The target is a bacterial ribosomal protein.

Target sequence: MPVLFLFFPFFVFAEGFERESIKEFIRYLYIAKGSCGELRTQILIAYELQYIDNKDFKFIYDKAKHISSLIANLIKYLKTLKR

Starting binder sequence: DEEEVLKEVEEALKLAKSILELAKAIMSVLASSPFADSPAVKKARPMAEKLYDAAEELVPAVSTLLKTVAPKIVKRKSKKLEKPPEEPEEDEEE

Structure prediction before any mutation:
């Protein structure tokens, strides 16, 4: 399902009208944050089973964790825009 | 179990790509907004750019990892033909 289609009309008209648009945006960000957690778990399993080395594991795991914190920052900011 | 690891890494790649597509969608919406000069869009734009940059690095890293794992699974498959597992082993927490 194209994510752009869901965001474009609501976000463009968000000023003053669209508390529901901001809520929908935050919902998709939470889904992506969950995907970061799931990705980290999947990579940890591959590492614990010795299919990947420590360098590759650490890079991917830490990058996914960083992305999760960037998403959290954006969610926090968007919540300040809700009325 | 080897096929499960390959499936896990393949799913991880799909998740990384979906995160990148979200970041692209956010950047596109902010760039085309008629509210581009609003404080909200001006503040959100650098946050979205950081997210996009990170996701753009993650996808190739997971893709390269998938290419690394596949040869190791082939070797283990040959050994599996000698003795198929019949019992699941579970680790107990203490």
């Amino acid at each position: 399902m194209p994510v752009l289609f869901l965001f474009f009309p609501f976000f463009v008209f968000a000023e003053g009208f669209e508390r529901e648009s901001i809520k929908e945006f935050i919902r998709y960000l939470y889904i992506a944050k969950g995907s970061c957690g799931e990705l980290r778990t999947q990579i940890l399993i591959a590492y614990e089973l010795q299919y990947i080395d420590n360098k590759d594991f650490k890079f991917i795991y830490d990058k996914a964790k960083h992305i999760s914190s960037l998403i959290a920052n954006l969610i926090k900011y968007l919540k300040t825009l809700k009325r | 179990d080897e096929e499960e690891v390959l499936k896990e890494v393949e799913e991880a790649l799909k998740l990384a790509k979906s995160i990148l597509e979200l970041a692209k969608a956010i950047m596109s919406v902010l760039a085309s907004s008629p509210f581009a000069d609003s404080p909200a869009v001006k503040k959100a734009r650098p946050m979205a750019e950081k997210l996009y940059d990170a996701a753009e690095e993650l996808v190739p890293a997971v893709s390269t990892l998938l290419k690394t794992v596949a040869p190791k699974i082939v070797k283990r498959k040959s050994k599996k033909l000698e003795k198929p597992p019949e019992e699941p082993e579970e680790d107990e927490e203490e």

All structures and binding outcomes described here were computed by a model, and none was measured.

The first design changed L to D at position 22, in the binder's first helix, where the leucine rested against target L29. It scored far below the starting sequence in silico. The model could not place the binder reliably, so the new contacts were unknown. A short, negatively charged side chain was probably costly beside a nonpolar patch.

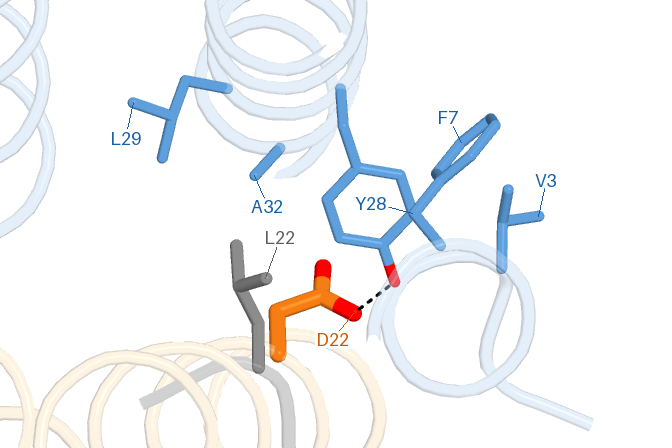
L to D at position 22 near target Y28, L29 and A32, with the old side chain gray, the new one orange and target residues blue. These views use one predicted model apiece and draw its polar contacts as dashes; only those that persist from model to model count as bonds in the text.

In the second helix, A to I at position 54 replaced an alanine lying against target I67. Predicted binding was much weaker than for the start, again without a dependable pose. Isoleucine would match its neighbor chemically, but its branched side chain may have been too bulky for the gap.

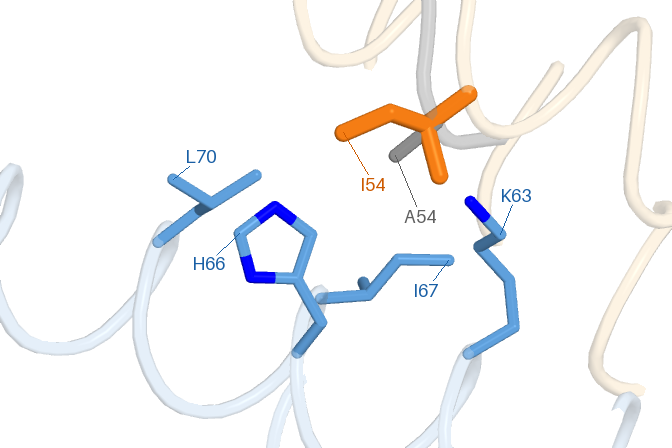
A to I at position 54, overlaid on the earlier design's pose, near target K63, H66, I67 and L70.

Farther along that helix, V to S at position 62 altered a contact with target I60. The design underperformed the start in silico by a wide margin. The serine hardly reached I60, and binder F35 lost contact with target V12. A small hydroxyl group was probably a poor substitute for valine's nonpolar surface.

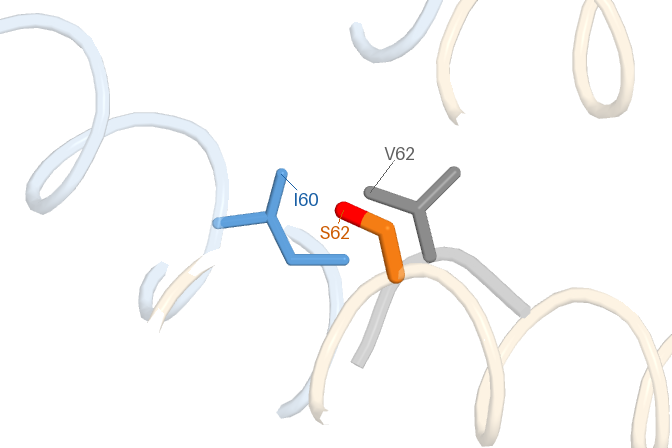
V to S at position 62 beside target I60.

The next design combined L to Q at position 30, F to K at position 35 and L to T at position 65. Binder L30 had no consistent partner, F35 in the loop between the helices touched target V12 and E15, and L65 touched target I52 and I60. Together the replacements were predicted to be deleterious. Neither Q30 nor K35 held a contact, and T65 kept only I52. Lost nonpolar packing was a plausible cause, though no single replacement could be blamed.

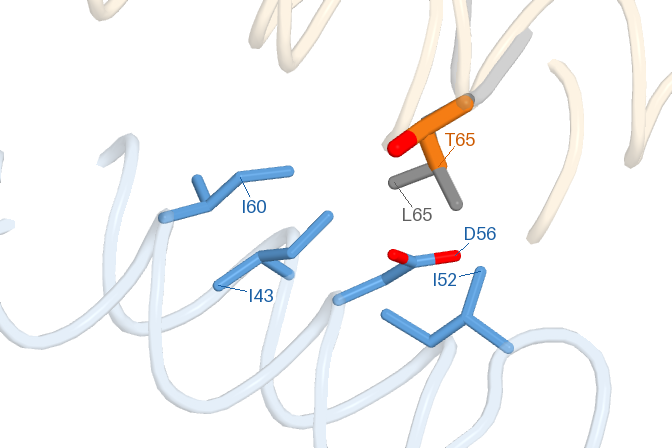
L to T at position 65 among target I43, I52, D56 and I60.

E to A at position 8 shortened a first-helix residue that lay against target Q42. Predicted binding was stronger, and this design replaced the start as the current lead. The alanine touched both Q42 and I45 of the target, and binder L65 reached target I43, although binder A12 lost its backbone hydrogen bond to Q42. A small, helix-favoring residue may have fitted this partly nonpolar spot better than a charged one.

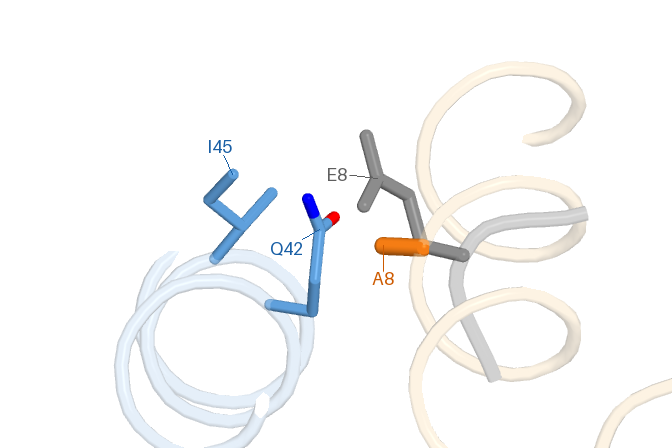
E to A at position 8 beside target Q42 and I45.

V to Q at position 69 changed a second-helix residue that only grazed target Y51 and I52 in the current lead. The design scored far below the lead in silico and gave no trustworthy pose. Such light contacts did not explain so large a drop, though a longer polar side chain may have fitted poorly between these residues and the rest of the binder.

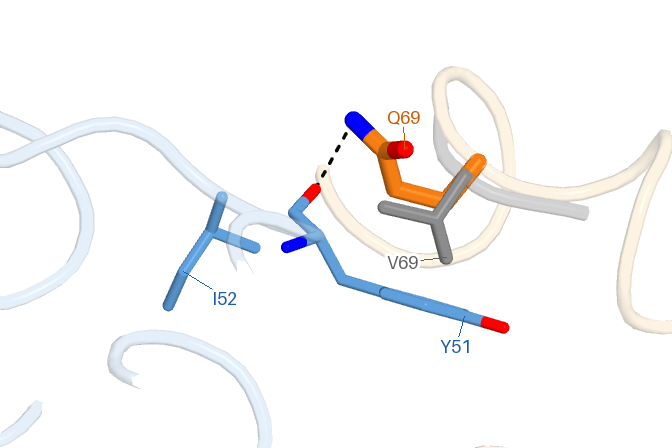
V to Q at position 69 near target Y51 and I52.

At the binder's N-terminus, D to L at position 1 replaced a residue that brushed target L49 and Y51. This was predicted to be deleterious. The leucine did settle against L49, so the contacts did not account for the result. One possibility was that aspartate, which often stabilizes the start of a helix, had served the binder's own fold.

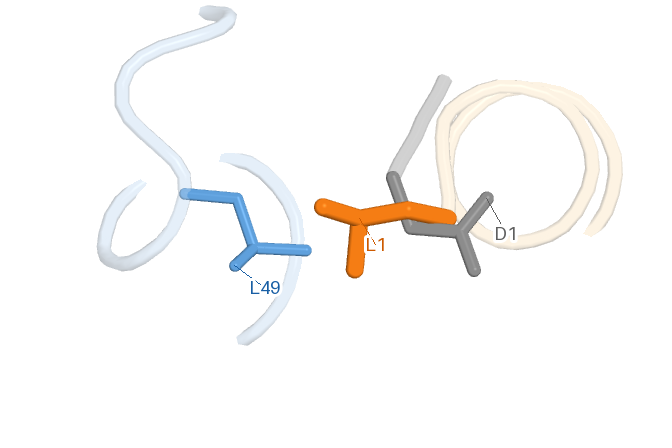
D to L at position 1 beside target L49.

L to A at position 65 trimmed a second-helix side chain that touched target I43, I52 and I60. The design outperformed the current lead in silico and took its place. The alanine made only faint contact with I52 and I60, while binder K72 came to rest on target Y51. Less bulk may have let the helix seat more comfortably. The earlier threonine was also smaller than leucine, but it was polar, less suited to a helix and accompanied by other replacements.

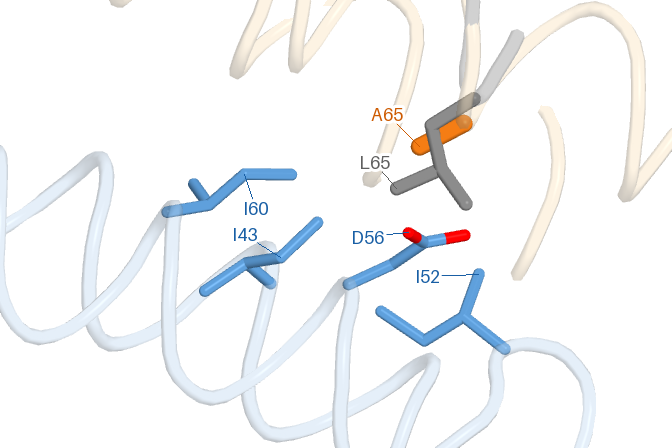
L to A at position 65 among target I43, I52, D56 and I60.

Another design joined A to G at position 8, I to R at position 19 and A to V at position 44. Binder A8 had touched target Q42, I19 had lain against target S35 and C36, and A44 had skimmed target Y77. Predicted binding was essentially unchanged, and the lead was kept. G8 nearly lost Q42, R19 hydrogen-bonded to S35 and touched target A32, C36 and I67, and V44 met target L74 and Y77. Gains and losses may have cancelled.

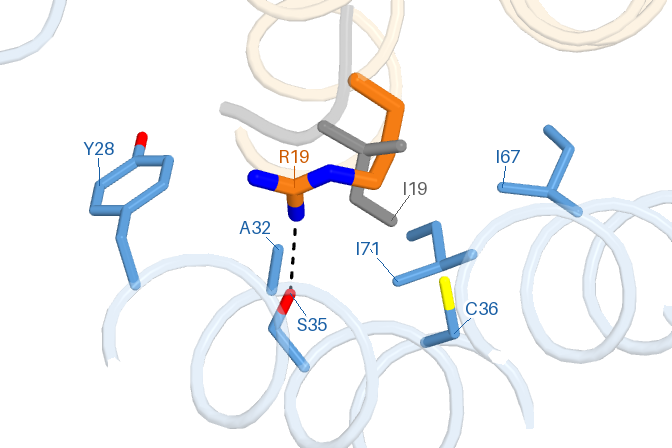
I to R at position 19 with target Y28, A32, S35, C36, I67 and I71.

A to D at position 54 put a charge on the residue facing target I67. Predicted binding was weaker than for the current lead. The aspartate kept that contact and formed a salt bridge with target K63, while binder L22 lost target Y28. The ion pair probably did not repay the cost of placing a larger, charged group in a tight nonpolar site.

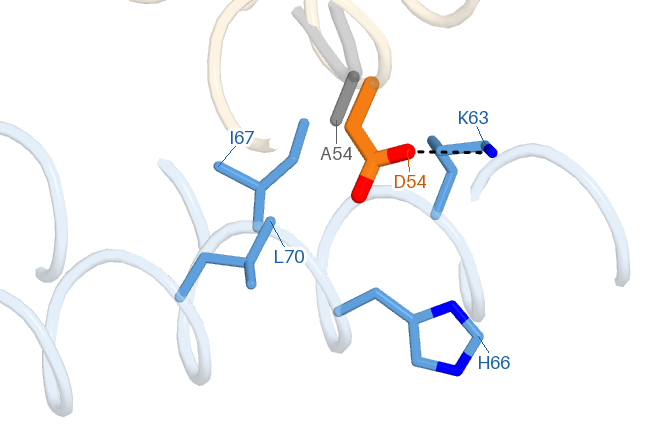
A to D at position 54 with target K63, H66, I67 and L70.

K to R at position 72 exchanged a second-helix lysine that lay on target Y51 and hydrogen-bonded to its backbone. The replacement was predicted to be neutral and was not kept. Arginine reproduced both interactions, suggesting that either long, basic side chain could serve here.

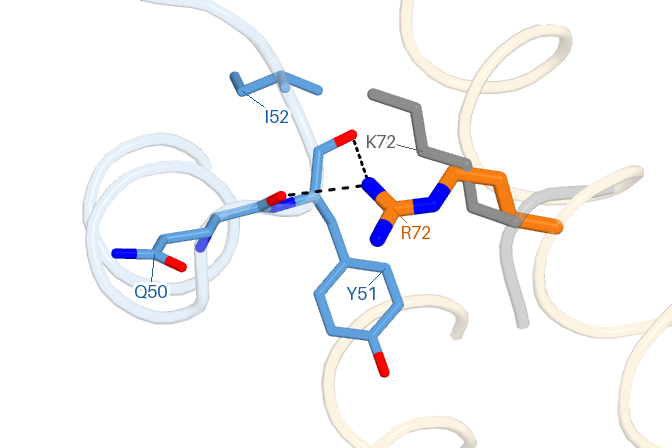
K to R at position 72 near target Q50, Y51 and I52.

In the binder's connecting loop, F to L at position 35 removed an aromatic ring that touched target F13 in the current lead. The design scored below the lead in silico. Leucine found no lasting partner, and binder K72 lost its packing against target Y51. The ring may have reached the target's loop more readily, although its partners there shifted between models.

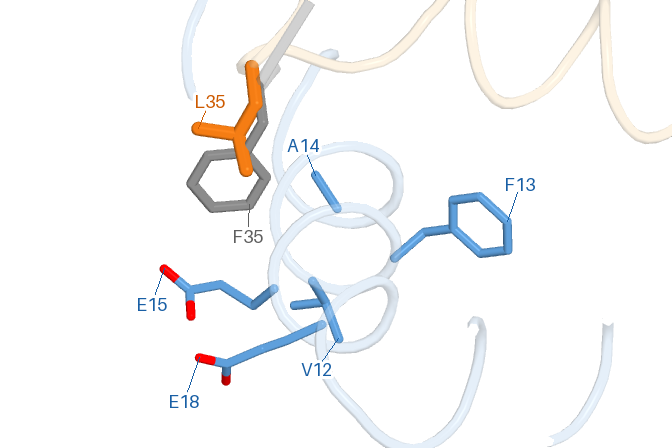
F to L at position 35 near target V12, F13, A14, E15 and E18.

V to A at position 5, E to R at position 11 and A to E at position 40 were made together. Binder V5 had touched target A46, L49 and Y51, while E11 lay on target Q42, close to the like charge of target E38. Binder A40 touched target L81 and made a backbone hydrogen bond to target Y77. The combination was predicted to be beneficial and became the current lead.

R11 formed a salt bridge with E38 and retained Q42. A5 kept A46 and Y51, binder E4 picked up L49, and E40 preserved the alanine's interactions. Turning repulsion into attraction at position 11 was the most obvious explanation, but no design tested that replacement alone.

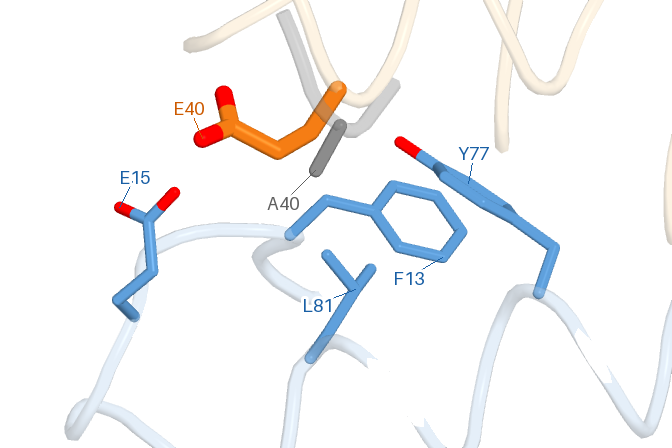
A to E at position 40 with target F13, E15, Y77 and L81.

T to R at position 64 changed a second-helix residue with no regular target contact. The design scored level with the current lead in silico and was set aside. The arginine found no partner either, probably because this position lay outside the binding face.

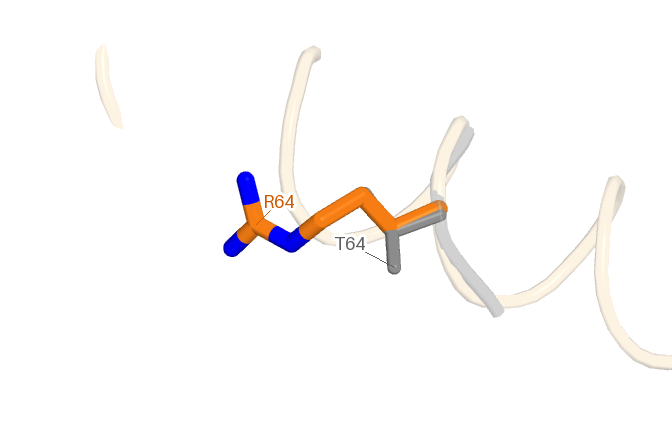
T to R at position 64, with no target residue near enough to be drawn.

The next design carried E to L at position 2, A to G at position 25 and L to F at position 51. Binder E2 had met target Y51 through packing and a backbone hydrogen bond, A25 had no stable partner, and binder L51 touched target I71. Predicted binding stayed about the same, so the lead stood. L2 kept both interactions, as expected for a bond that needed no particular side chain. G25 remained unengaged, and F51 added target I67 without any evident net benefit.

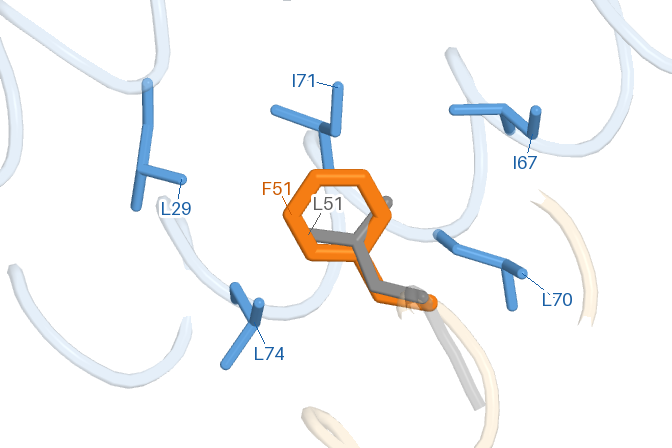
L to F at position 51 among target L29, I67, L70, I71 and L74.

L to K at position 22 replaced the leucine lying against target Y28 and L29. It was predicted to be neutral and was not carried forward. The lysine touched target Y28, I31 and A32, while binder I26 took over the contact with L29. Unlike the earlier aspartate, lysine has a long hydrocarbon stem, which could plausibly pack while holding its charge clear of the patch.

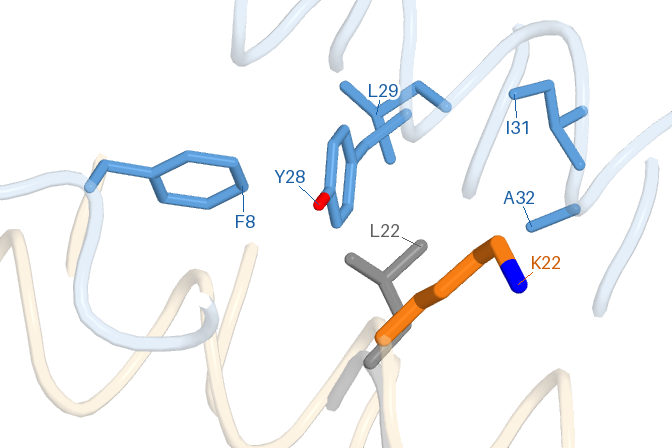
L to K at position 22 with target F8, Y28, L29, I31 and A32.

A further design combined V to G at position 29, F to K at position 35 and K to E at position 50. These binder residues had touched target F8 and F11, target V12, and target L70, respectively. It performed on a par with the current lead in silico and was not adopted. G29 and K35 only skimmed the target, and E50 stayed on L70. Binder I26 gained target P9, and binder S33 touched target F13 and hydrogen-bonded to its backbone. This rearrangement may have made up for the loss of F35.

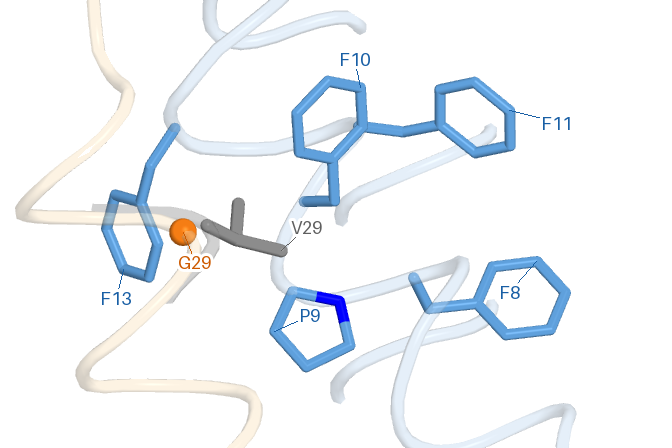
V to G at position 29 near target F8, P9, F10, F11 and F13.

E to A at position 4 was combined with A to K at position 54 and A to N at position 55. Binder E4 had rested on target L49, A54 had lain against target I67, and A55 had just reached that same residue. Predicted binding was far weaker than for the current lead. A4 largely lost L49, N55 pressed on I67, and K54 met target K63, H66, I67 and L70, bringing its charge close to that of K63. Crowding and repulsion would fit the other results at position 54, though the three replacements were not separated.

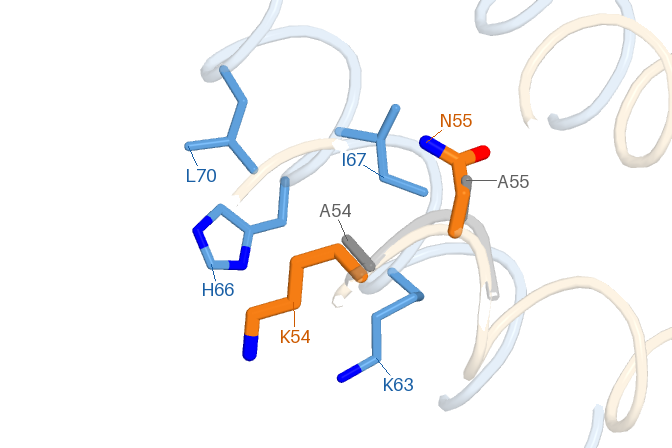
A to K at position 54 and A to N at position 55 with target K63, H66, I67 and L70.

K to E at position 50, this time alone, reversed the charge of the second-helix residue touching target L70. Predicted binding did not change appreciably, and the lead was retained. Glutamate kept the contact, suggesting that it relied on the side chain's carbon stem rather than its charge.

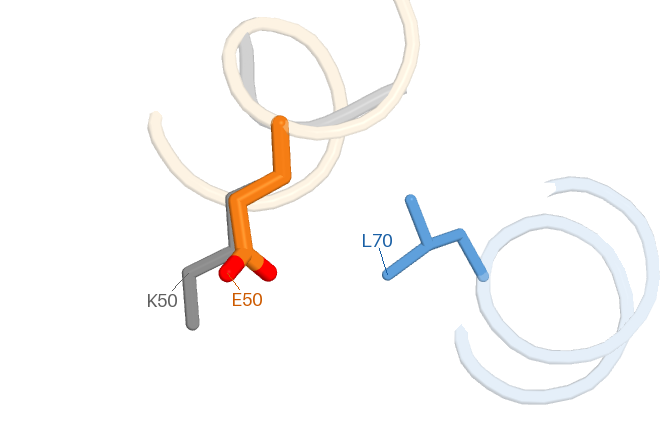
K to E at position 50 beside target L70.

The best design overall carried V to A at position 5, E to A at position 8, E to R at position 11, A to E at position 40 and L to A at position 65. It scored far above the start in silico, and its interface was modelled with confidence.

Final binder sequence: DEEEALKAVERALKLAKSILELAKAIMSVLASSPFADSPEVKKARPMAEKLYDAAEELVPAVSTALKTVAPKIVKRKSKKLEKPPEEPEEDEEE

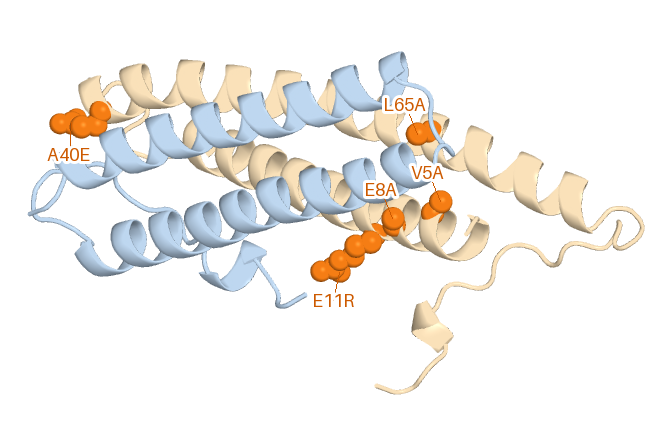
The whole final complex, with the target pale blue, the binder pale orange and side chains that differ from the start as orange spheres.

For this target, the predictions favor two helices presenting a closely fitted, mostly nonpolar face. On the first, they favor alanine at binder position 8 against target Q42 and I45. Alanine at 5 and arginine at 11, opposite target E38, are supported only as part of a group with glutamate at 40. Position 22 suits leucine or a long-stemmed lysine near target Y28. On the second helix, they favor alanine at 54 against target I67, valine at 62 against target I60, alanine at 65, and valine at 69 by target Y51. Binder L15, I26, M47, E57, L58 and A61 also carry the modelled interface but were never varied. Phenylalanine at 35 is worth keeping unless the surrounding contacts are rebuilt, whereas positions 50, 64 and 72 tolerated the replacements tried.

The predictions argue against aspartate at 22, larger or charged residues at 54, polar substitutes at 62 and 69, and leucine at 1. They favor fit over added contact: a new salt bridge at 54 came with weaker predicted binding, while giving up contacts at 65 strengthened it.